# Shaping an antibody interface against bacterial glutaredoxin

This site on bacterial glutaredoxin posed a mixed chemical problem. Tyrosine, proline and histidine rings lay among small polar groups and charged side chains, so an antibody Fv had to cover the nonpolar surfaces without stripping water from charges it could not pair.

Target sequence: MKPVKVYSKSYCPFCHKAIQLLEEKNINVEIIDITGDEDRMMTLSSETNCDTVPQIFIGDDFIGGCDELMALEETGELEKLLEG

Starting antibody: VH: EVQLLESGGGLVRPGGSLRLSCAASEFTLDDYWLVWVRQAPGKGLEWVSAIYDDDTLIYYADSVKSRFTISRDNSKNTLYLQMNSLRAEDTAVYYCARFNPDDDERFELWGRGTLVTVSS VL: QSVLTQPPSVSAAPGQKVAVSCSGSSSNSGVLAISWYQQLPGTAPKLLIYDNNKRQSGIPDRFSGSKSGTSATLGITGLQTGDEADYYCGTFDLRIASSVFGGGTRLTVL

Structure prediction before any mutation:
């Protein structure tokens, strides 16, 4: 299984929703705290073209946020990404 | 003025029911994350329930799960807490609060609270 | 699950300073940041500090917050009699999607 990283801030229900799905699939999730770290958030956003949390990576691949993760689950593609 | 106002508290016997209301003035509830927090007499704050974003993200504290139901009616701009099978340990002042999910400064607004007393 | 521990009380004279501590558990991997609330007698809580060290709009700069590891601190300088209140630390635990509050600290200004 590929490693999964979730960039998060404090008080983020959508981060919880993403983490919950992944953990229900027995995936260990590394939570990366960017609360109050504007420089790190700007760097992340420049790489992903996304300025919100969660930002989710499977291996080195940026998957998107919570909506994108849920869409992958609904189509059955999420498990393929985790295994490949 | 921008405010939240709780109502519906009162005295009820164990096993009874109450519905709390939290009316919003001068802002629209559906733009905010909404929570209920309670405080038993002489005790600290205890989170009870929340609606985050739309109605797909609804959570309850374990102590109230299956007995309490949070909901909102956007046409009345009002948040509700339906409380069933009430117990003495549910006695508390109940506050509603909002959070702005998109604001870096996190503007929080709390209502004044409404007292629920569960007693024989 | 997250537990936030606060001393039950602190006190100091007017004009002095105090620190209010808030200790978490090292097993709280879903707890990222601490907020602080003031509750004056007979009133609803009011947010003072969020994201560990950011002051809410309208809060004077004599209130400050910090966090190191699992410990957070609310600092209050230039104490006034009007600061006499209960102070709560709080957080949102990402793994259970719930807010968690400390037990509260009663500040007495003598």
């Amino acid at each position: 299984m590929k490693p999964v990283k979730v960039y998060s801030k404090s008080y983020c229900p959508f981060c919880h929703k993403a983490i919950q799905l992944l953990e229900e699939k027995n995936i260990n999730v590394e939570i990366i705290d960017i609360t109050g770290d504007e420089d790190r958030m700007m760097t992340l956003s420049s790489e992903t073209n996304c300025d919100t949390v969660p930002q989710i990576f499977i291996g080195d691949d940026f998957i998107g946020g919570c909506d994108e993760l849920m869409a992958l689950e609904e189509t059955g593609e999420l498990e393929k990404l985790l295994e490949g | 003025e921008v405010q939240l106002l709780e109502s519906g508290g009162g005295l009820v016997r164990p096993g009874g029911s109450l519905r709390l209301s939290c009316a919003a003035s001068e802002f629209t509830l559906d733009d905010y994350w909404l929570v209920w927090v309670r405080q038993a007499p002489g005790k600290g704050l205890e989170w009870v329930s929340a609606i985050y974003d739309d109605d797909t993200l609804i959570y309850y504290a374990d102590s109230v799960k299956s007995r309490f139901t949070i909901s909102r009616d956007n046409s009345k701009n009002t948040l509700y807490l339906q409380m069933n099978s009430l117990r003495a340990e549910d006695t508390a002042v109940y506050y509603c609060a909002r959070f702005n999910p998109d604001d870096d400064e996190r503007f929080e607004l709390w209502g004044r609270g409404t007292l629920v007393t569960v007693s024989s | 699950q997250s537990v936030l521990t606060q001393p039950p009380s602190v006190s100091a004279a007017p004009g002095q300073k105090v620190a209010v501590s808030c200790s978490g558990s090292s097993s709280n991997s879903g707890v990222l940041a601490i907020s602080w609330y003031q509750q004056l007698p007979g009133t609803a809580p009011k947010l003072l500090i969020y994201d560990n060290n950011k002051r809410q709009s309208g809060i004077p700069d004599r209130f400050s917050g910090s966090k190191s590891g699992t410990s957070a601190t609310l600092g209050i300088t230039g104490l006034q009699t009007g600061d006499e209140a209960d102070y709560y630390c709080g957080t949102f635990d990402l793994r259970i999607a719930s807010s968690v509050f400390g037990g509260g600290t009663r500040l007495t200004v003598l």

All structures and effects on binding described here were computed, not measured, with each verdict resting on how a structure-predicting model rated the interface. Numbering runs sequentially along each chain rather than following an antibody scheme. Each trial was built on the best design so far, called the reference.

## 1. Heavy-chain Y52V and light-chain K54N

This pair was predicted to bind far worse than the starting design. Heavy-chain Tyr52 in CDR-H2 had rested against target Pro13, while light-chain Lys54 only grazed target Gly36. The variant could not be placed reliably. Losing a ring against proline may have hurt, but the two substitutions were not separated.

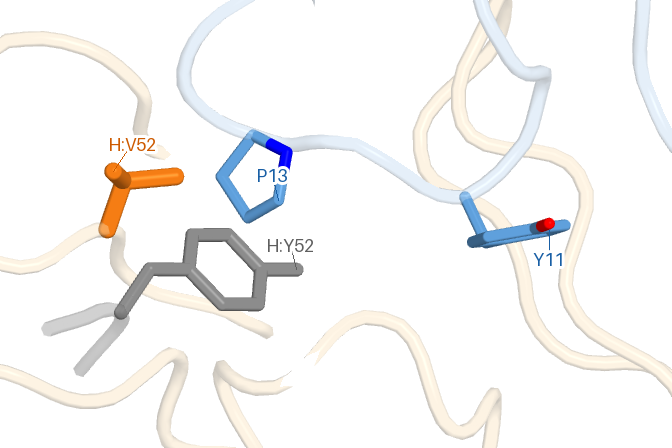
Heavy-chain Y52V near target Tyr11 and Pro13, with the old side chain gray, the new one orange and target residues blue. These views use one predicted model apiece and draw its polar contacts as dashes; only those that persist from model to model count as bonds in the text.

## 2. Light-chain L32Q and L94V

The variant was inferior by the score. Light-chain Leu32 in CDR-L1 had covered target Ser8, Lys9, Ser10, Ile31 and Asp33. Leu94 in CDR-L3 had touched target Cys12 and made a backbone hydrogen bond to target His16. No dependable complex emerged, perhaps because polar glutamine and shorter valine offered less nonpolar surface.

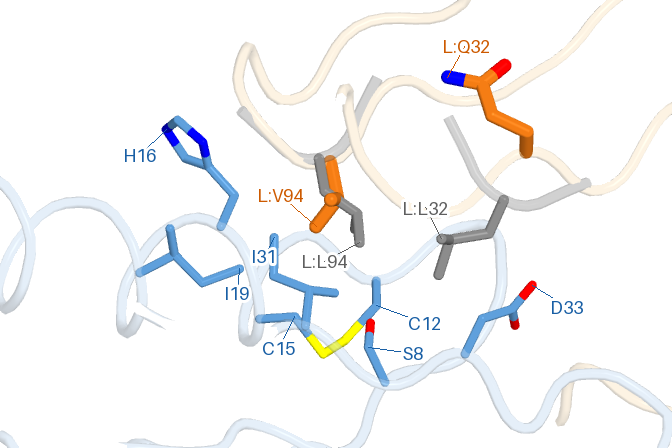
Light-chain L94V and L32Q with target Ser8, Cys12, His16, Ile31 and Asp33.

## 3. Light-chain S29A and L94N

Predicted binding fell sharply. Light-chain Ser29 had only brushed target Ile31, so suspicion fell on the polar asparagine replacing leucine beside target Cys12. With the variant's position uncertain, that remained an inference.

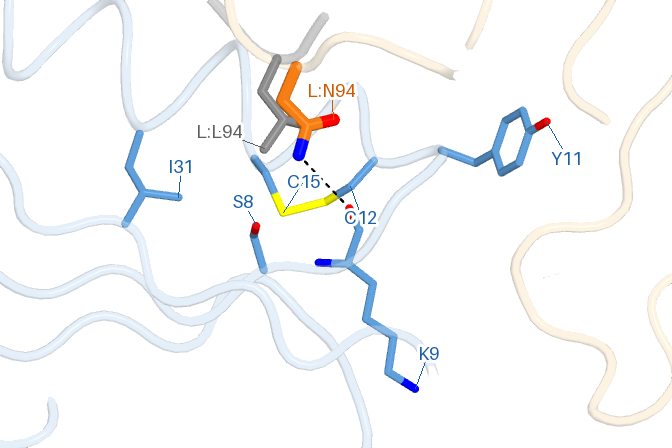
Light-chain L94N with target Tyr11, Cys12, Cys15 and Ile31.

## 4. Light-chain F92W and L94I

The result was about level by the score, and the reference stayed. In CDR-L3, Trp92 kept phenylalanine's contacts with target Tyr11, Cys12 and Pro13 and added Ser10. Light-chain Ile94 kept the backbone hydrogen bond and leaned on target His16 instead of Cys12. Light-chain Leu32, however, lost target Ser8, Lys9 and Ser10, possibly cancelling any gain.

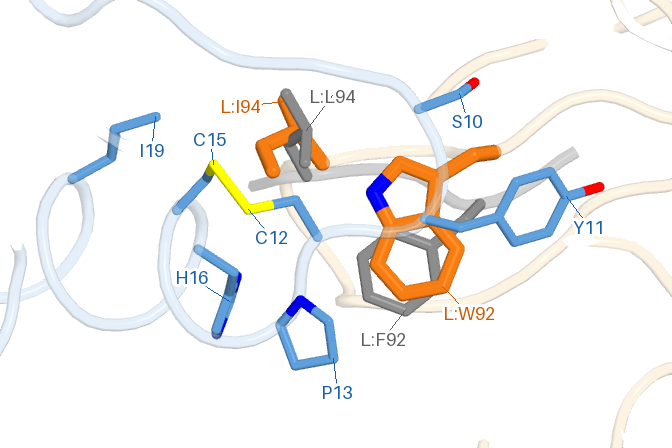
Light-chain L94I and F92W with target Ser10, Tyr11, Cys12, Pro13 and His16.

## 5. Heavy-chain Y52M and D53Y

These substitutions were far inferior by the score. Heavy-chain Tyr52 and Asp53 had lain against target Pro13 and Phe14, respectively, and the variant had no trustworthy placement. Flexible methionine may have been a poor substitute for a ring, or the new tyrosine too bulky.

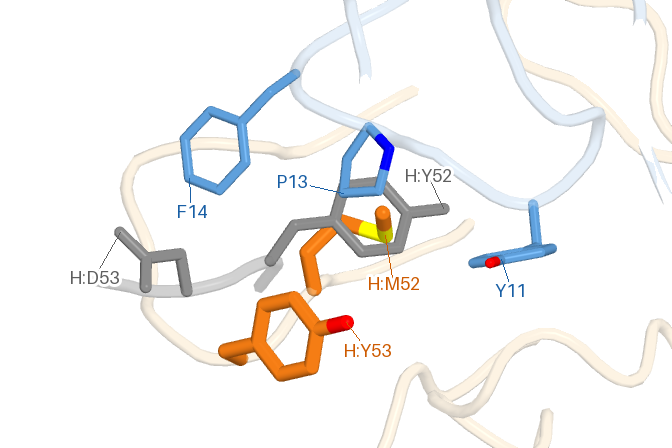
Heavy-chain Y52M and D53Y with target Tyr11, Pro13 and Phe14.

## 6. Light-chain D51L and F92I

The design was predicted to bind worse. Light-chain Leu51 only skimmed target Thr35, where aspartate had sat closely, and light-chain Ile92 traded target Tyr11, Cys12 and Pro13 for Ser10. The antibody shifted, gaining some contacts but losing those from CDR-H2 to target Phe14 and His16. An aromatic ring at light-chain position 92 may have helped set the orientation.

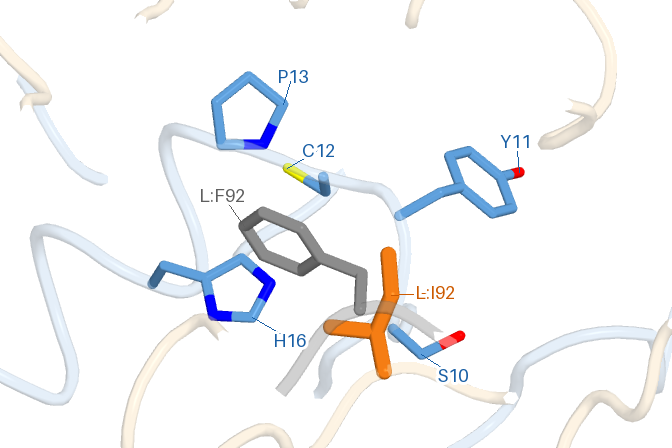
Light-chain F92I with target Ser10, Tyr11, Cys12 and Pro13.

## 7. Heavy-chain D53Y and D104N

Much worse binding was predicted. Heavy-chain Asp53 had contacted target Phe14, while Asp104 in CDR-H3 barely reached target Lys9. As in trial 5, a design carrying D53Y had no reliable binding geometry, suggesting that bulk fitted poorly there, although removing the CDR-H3 charge could also have mattered.

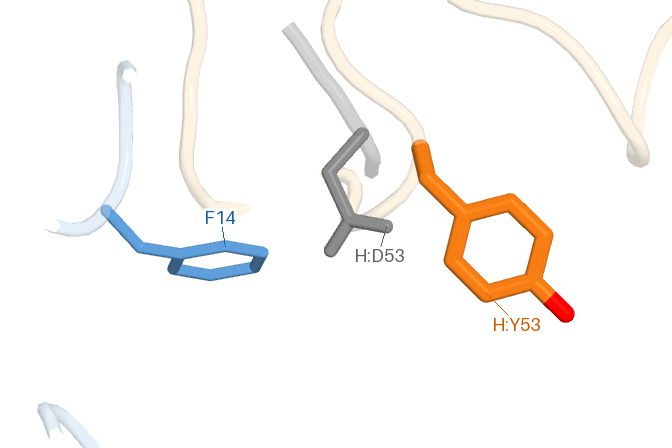
Heavy-chain D53Y beside target Phe14.

## 8. Heavy-chain Y52W and light-chain A97K

This combination was predicted to bind better and became the reference. Light-chain Ala97 had touched target His16, whereas the long, positive lysine formed a salt bridge with target Glu23. Heavy-chain Trp52 lost tyrosine's contact with target Pro13 and found no consistent partner.

The antibody also shifted. It released target Phe14 and gathered around target His16, which gained packing from heavy-chain Leu57 and light-chain Phe92 and a hydrogen bond from heavy-chain Tyr59. Both the salt bridge and the rearrangement plausibly helped, but neither substitution was tested alone.

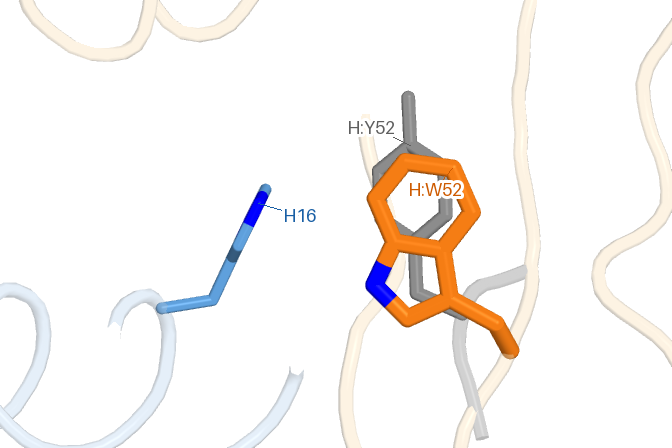
Heavy-chain Y52W near target His16, with the old binder laid onto the new pose.

## 9. Heavy-chain Y59L and light-chain R95K

Against the new reference, this pair was far inferior by the score. Heavy-chain Leu59 scarcely reached target His16, giving up tyrosine's packing and hydrogen bond. Light-chain Lys95 lost arginine's faint contact with target Ile31. The tyrosine looked like the larger loss, since leucine has neither ring nor hydroxyl.

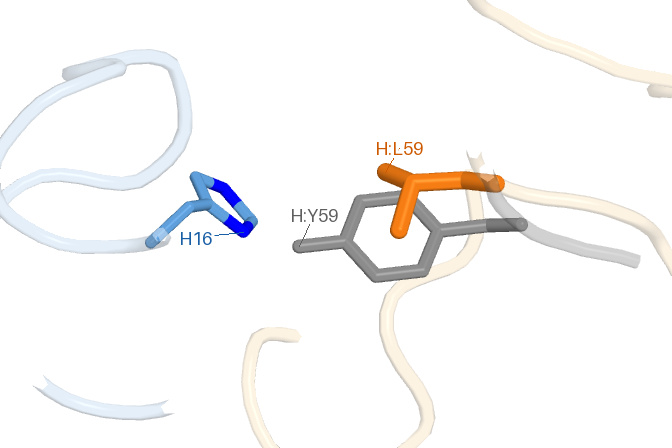
Heavy-chain Y59L beside target His16.

## 10. Light-chain N52L and R95Y

The prediction was for worse binding. Light-chain Leu52 lost asparagine's marginal contact with target Thr35 and Gly36, while light-chain Tyr95 spread across target Ser8, Ser10, His16, Ile19 and Ile31. However, light-chain Phe92 and Leu94 lost contacts, and light-chain Asp93 came close to target Asp33. Displaced neighbors and charge repulsion may have outweighed the added packing.

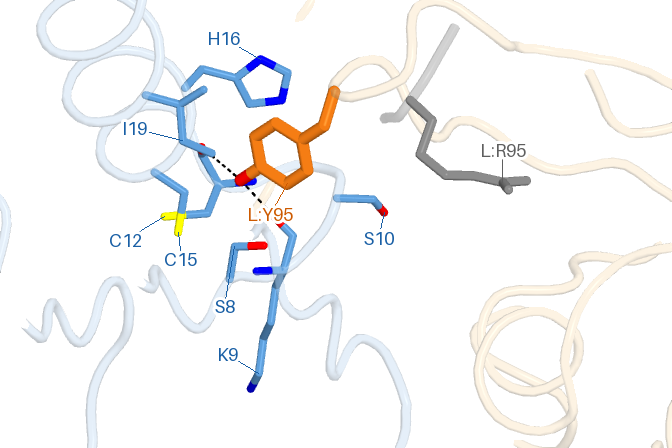
Light-chain R95Y with target Ser8, Ser10, His16 and Ile19, with the old binder laid onto the new pose.

## 11. Heavy-chain D103M and light-chain A33S

By the score, the variant was far inferior. Neither side chain at heavy-chain position 103 held a steady target contact, and light-chain Ser33 met target Thr35 as alanine had. Light-chain Leu94 lost target Ile19 and Ile31, but the contacts did not readily explain so large a drop.

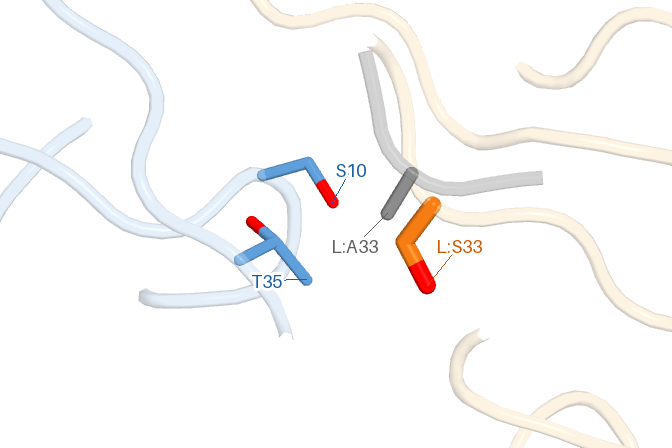
Light-chain A33S with target Ser10 and Thr35.

## 12. Heavy-chain Y59F and light-chain R95K

This version was predicted to bind worse. Heavy-chain Phe59 still lay against target His16 but could not hydrogen-bond to it, and light-chain Lys95 grazed target Ile31 as arginine had. Trial 9 differed only in having leucine at heavy-chain position 59 and fell further, which supported a role for the ring. The hydroxyl's value was less certain, because R95K accompanied its removal.

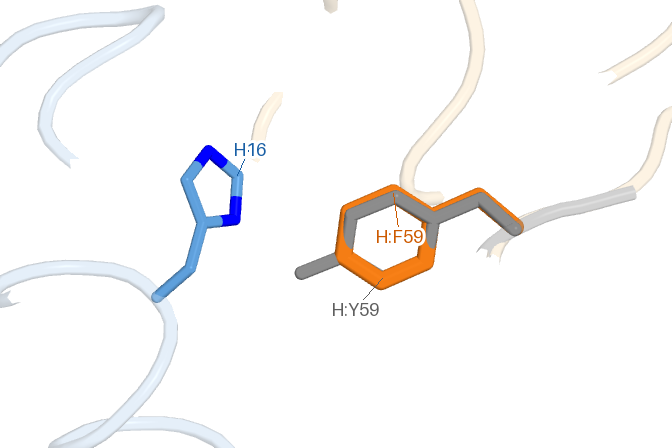
Heavy-chain Y59F beside target His16.

## 13. Heavy-chain W33S and F99R

Modelled binding was far worse. Trp33 in CDR-H1 had spanned target Tyr11 and His16, and little serine held neither. Heavy-chain Arg99 retained phenylalanine's contact with target Tyr11, but heavy-chain Arg106 lost its own. New contacts, including a salt bridge from heavy-chain Asp54 to target Lys17, apparently could not replace the aromatic cover.

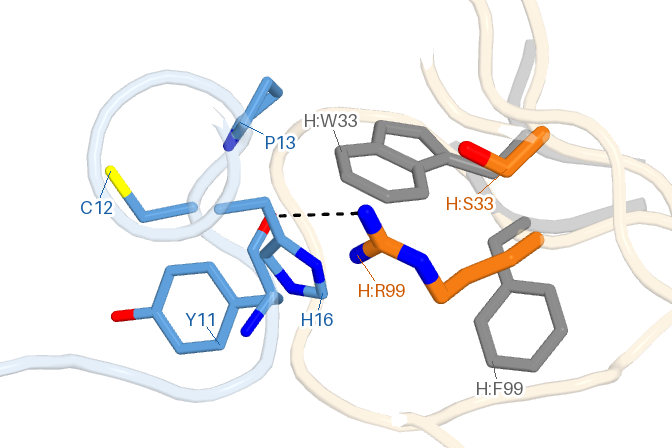
Heavy-chain W33S and F99R with target Tyr11, Cys12, Pro13 and His16.

## 14. Heavy-chain Y59L and light-chain A33L

Together these were predicted to bind far worse. They removed the tyrosine that held target His16 and enlarged the alanine that sat against target Thr35. Crowding there was plausible, but no credible complex was available to confirm it.

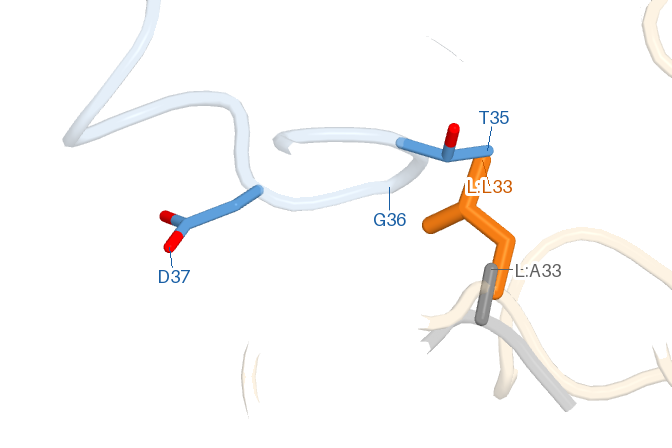
Light-chain A33L with target Thr35, Gly36 and Asp37, with the variant laid onto the earlier design's pose.

## 15. Heavy-chain D53G and light-chain F92W

The pair was superior by the score, and both were carried forward. Glycine removed the salt bridge that heavy-chain Asp53 had by then formed with target Lys17, but heavy-chain Asp54 took it over. Light-chain Trp92 kept target Tyr11 and His16 and extended to Ser10. Since F92W had been part of a neutral pair in trial 4, the gain may have depended on the changed orientation or on glycine's backbone freedom.

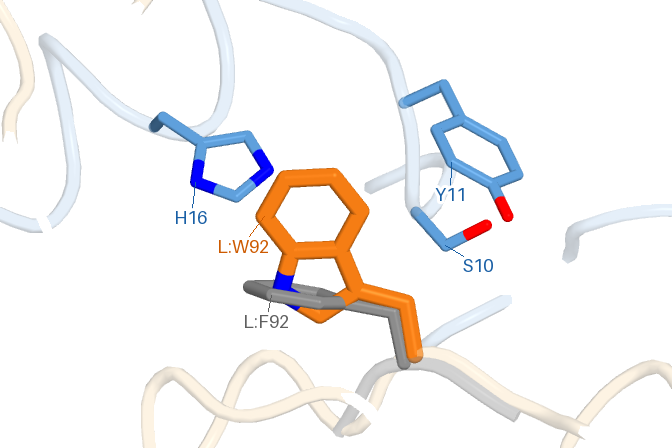
Light-chain F92W with target Ser10, Tyr11 and His16.

## 16. Heavy-chain P101T and light-chain L94I

Better binding was predicted, making this the reference. In CDR-H3, Thr101 settled against target Tyr11 and Pro13, which proline had only brushed. Light-chain Ile94 kept target His16 and exchanged Ser10 and Ile31 for Cys15, Ile19 and Asp33. Heavy-chain Thr56 also gained a backbone hydrogen bond to target Gln20. Isoleucine preserved hydrophobicity while changing shape, so a closer fit at either substituted position could have explained the gain.

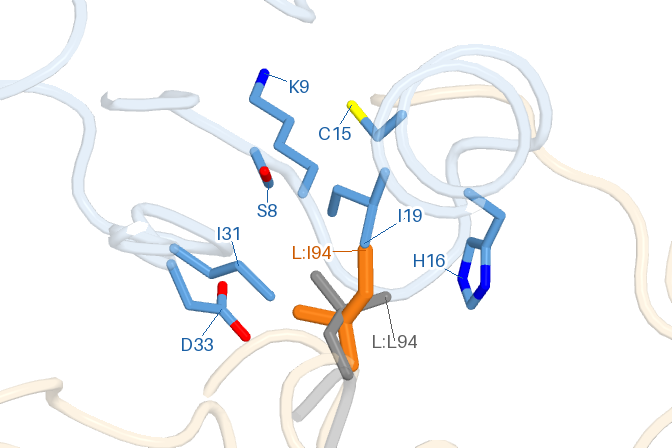
Light-chain L94I with target Cys15, His16, Ile19, Ile31 and Asp33.

## 17. Heavy-chain Y59L and light-chain K97R

This design was inferior by the score and was set aside. Light-chain Arg97 preserved the salt bridge to target Glu23 and added contact with Gln20, but heavy-chain Leu59 again surrendered the hydrogen bond and close packing with target His16. That loss seemed the likelier cause, since every variant lacking heavy-chain Tyr59 had fallen behind.

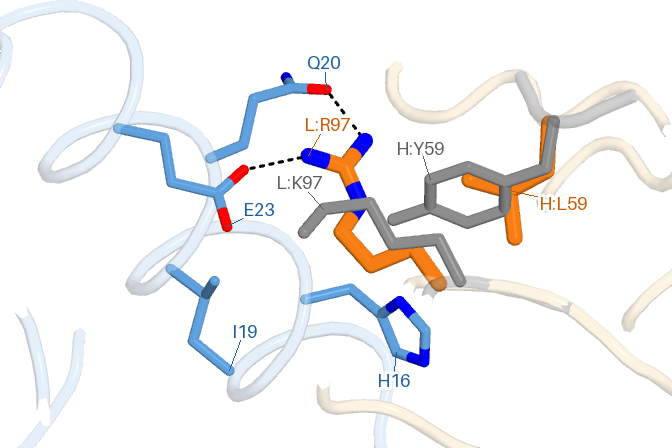
Light-chain K97R and heavy-chain Y59L with target His16, Ile19, Gln20 and Glu23.

## The final design and what the predictions favored

The design from trial 16 was the best overall and was predicted to bind far better than the start, with a confidently modelled interface. It carried heavy-chain Y52W, D53G and P101T and light-chain F92W, L94I and A97K.

Final antibody: VH: EVQLLESGGGLVRPGGSLRLSCAASEFTLDDYWLVWVRQAPGKGLEWVSAIWGDDTLIYYADSVKSRFTISRDNSKNTLYLQMNSLRAEDTAVYYCARFNTDDDERFELWGRGTLVTVSS VL: QSVLTQPPSVSAAPGQKVAVSCSGSSSNSGVLAISWYQQLPGTAPKLLIYDNNKRQSGIPDRFSGSKSGTSATLGITGLQTGDEADYYCGTWDIRIKSSVFGGGTRLTVL

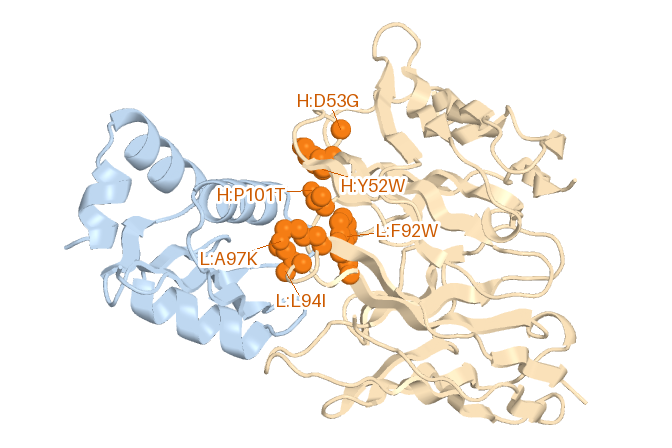
The final complex, with the target pale blue, the binder pale orange and side chains that differ from the start as orange spheres.

The predictions favored aromatic cover around target Tyr11 and His16. Heavy-chain Trp33 and light-chain Trp92 engaged both, while heavy-chain Tyr59 offered the histidine a ring and a hydrogen bond. A ring also seemed preferred at heavy-chain position 52, which in the final model rested on target Pro13. Smaller side chains completed the fit: hydrophobic light-chain Ile94 against the target helix, heavy-chain Thr101 over target Tyr11 and Pro13, and light-chain Ala33 beside target Thr35.

Around that center, the preferred design paired opposite charges. Light-chain Lys97 and Lys54 met target Glu23 and Glu38, and heavy-chain Asp54 and Asp103 met target Lys17 and Lys9, respectively.

Because substitutions came in pairs, most single-position preferences remained inferences. Within that limit, the predictions argued against removing interface rings, adding bulk at heavy-chain position 53 or light-chain position 33, making light-chain position 94 shorter or polar, and gaining contacts at the price of bringing like charges together.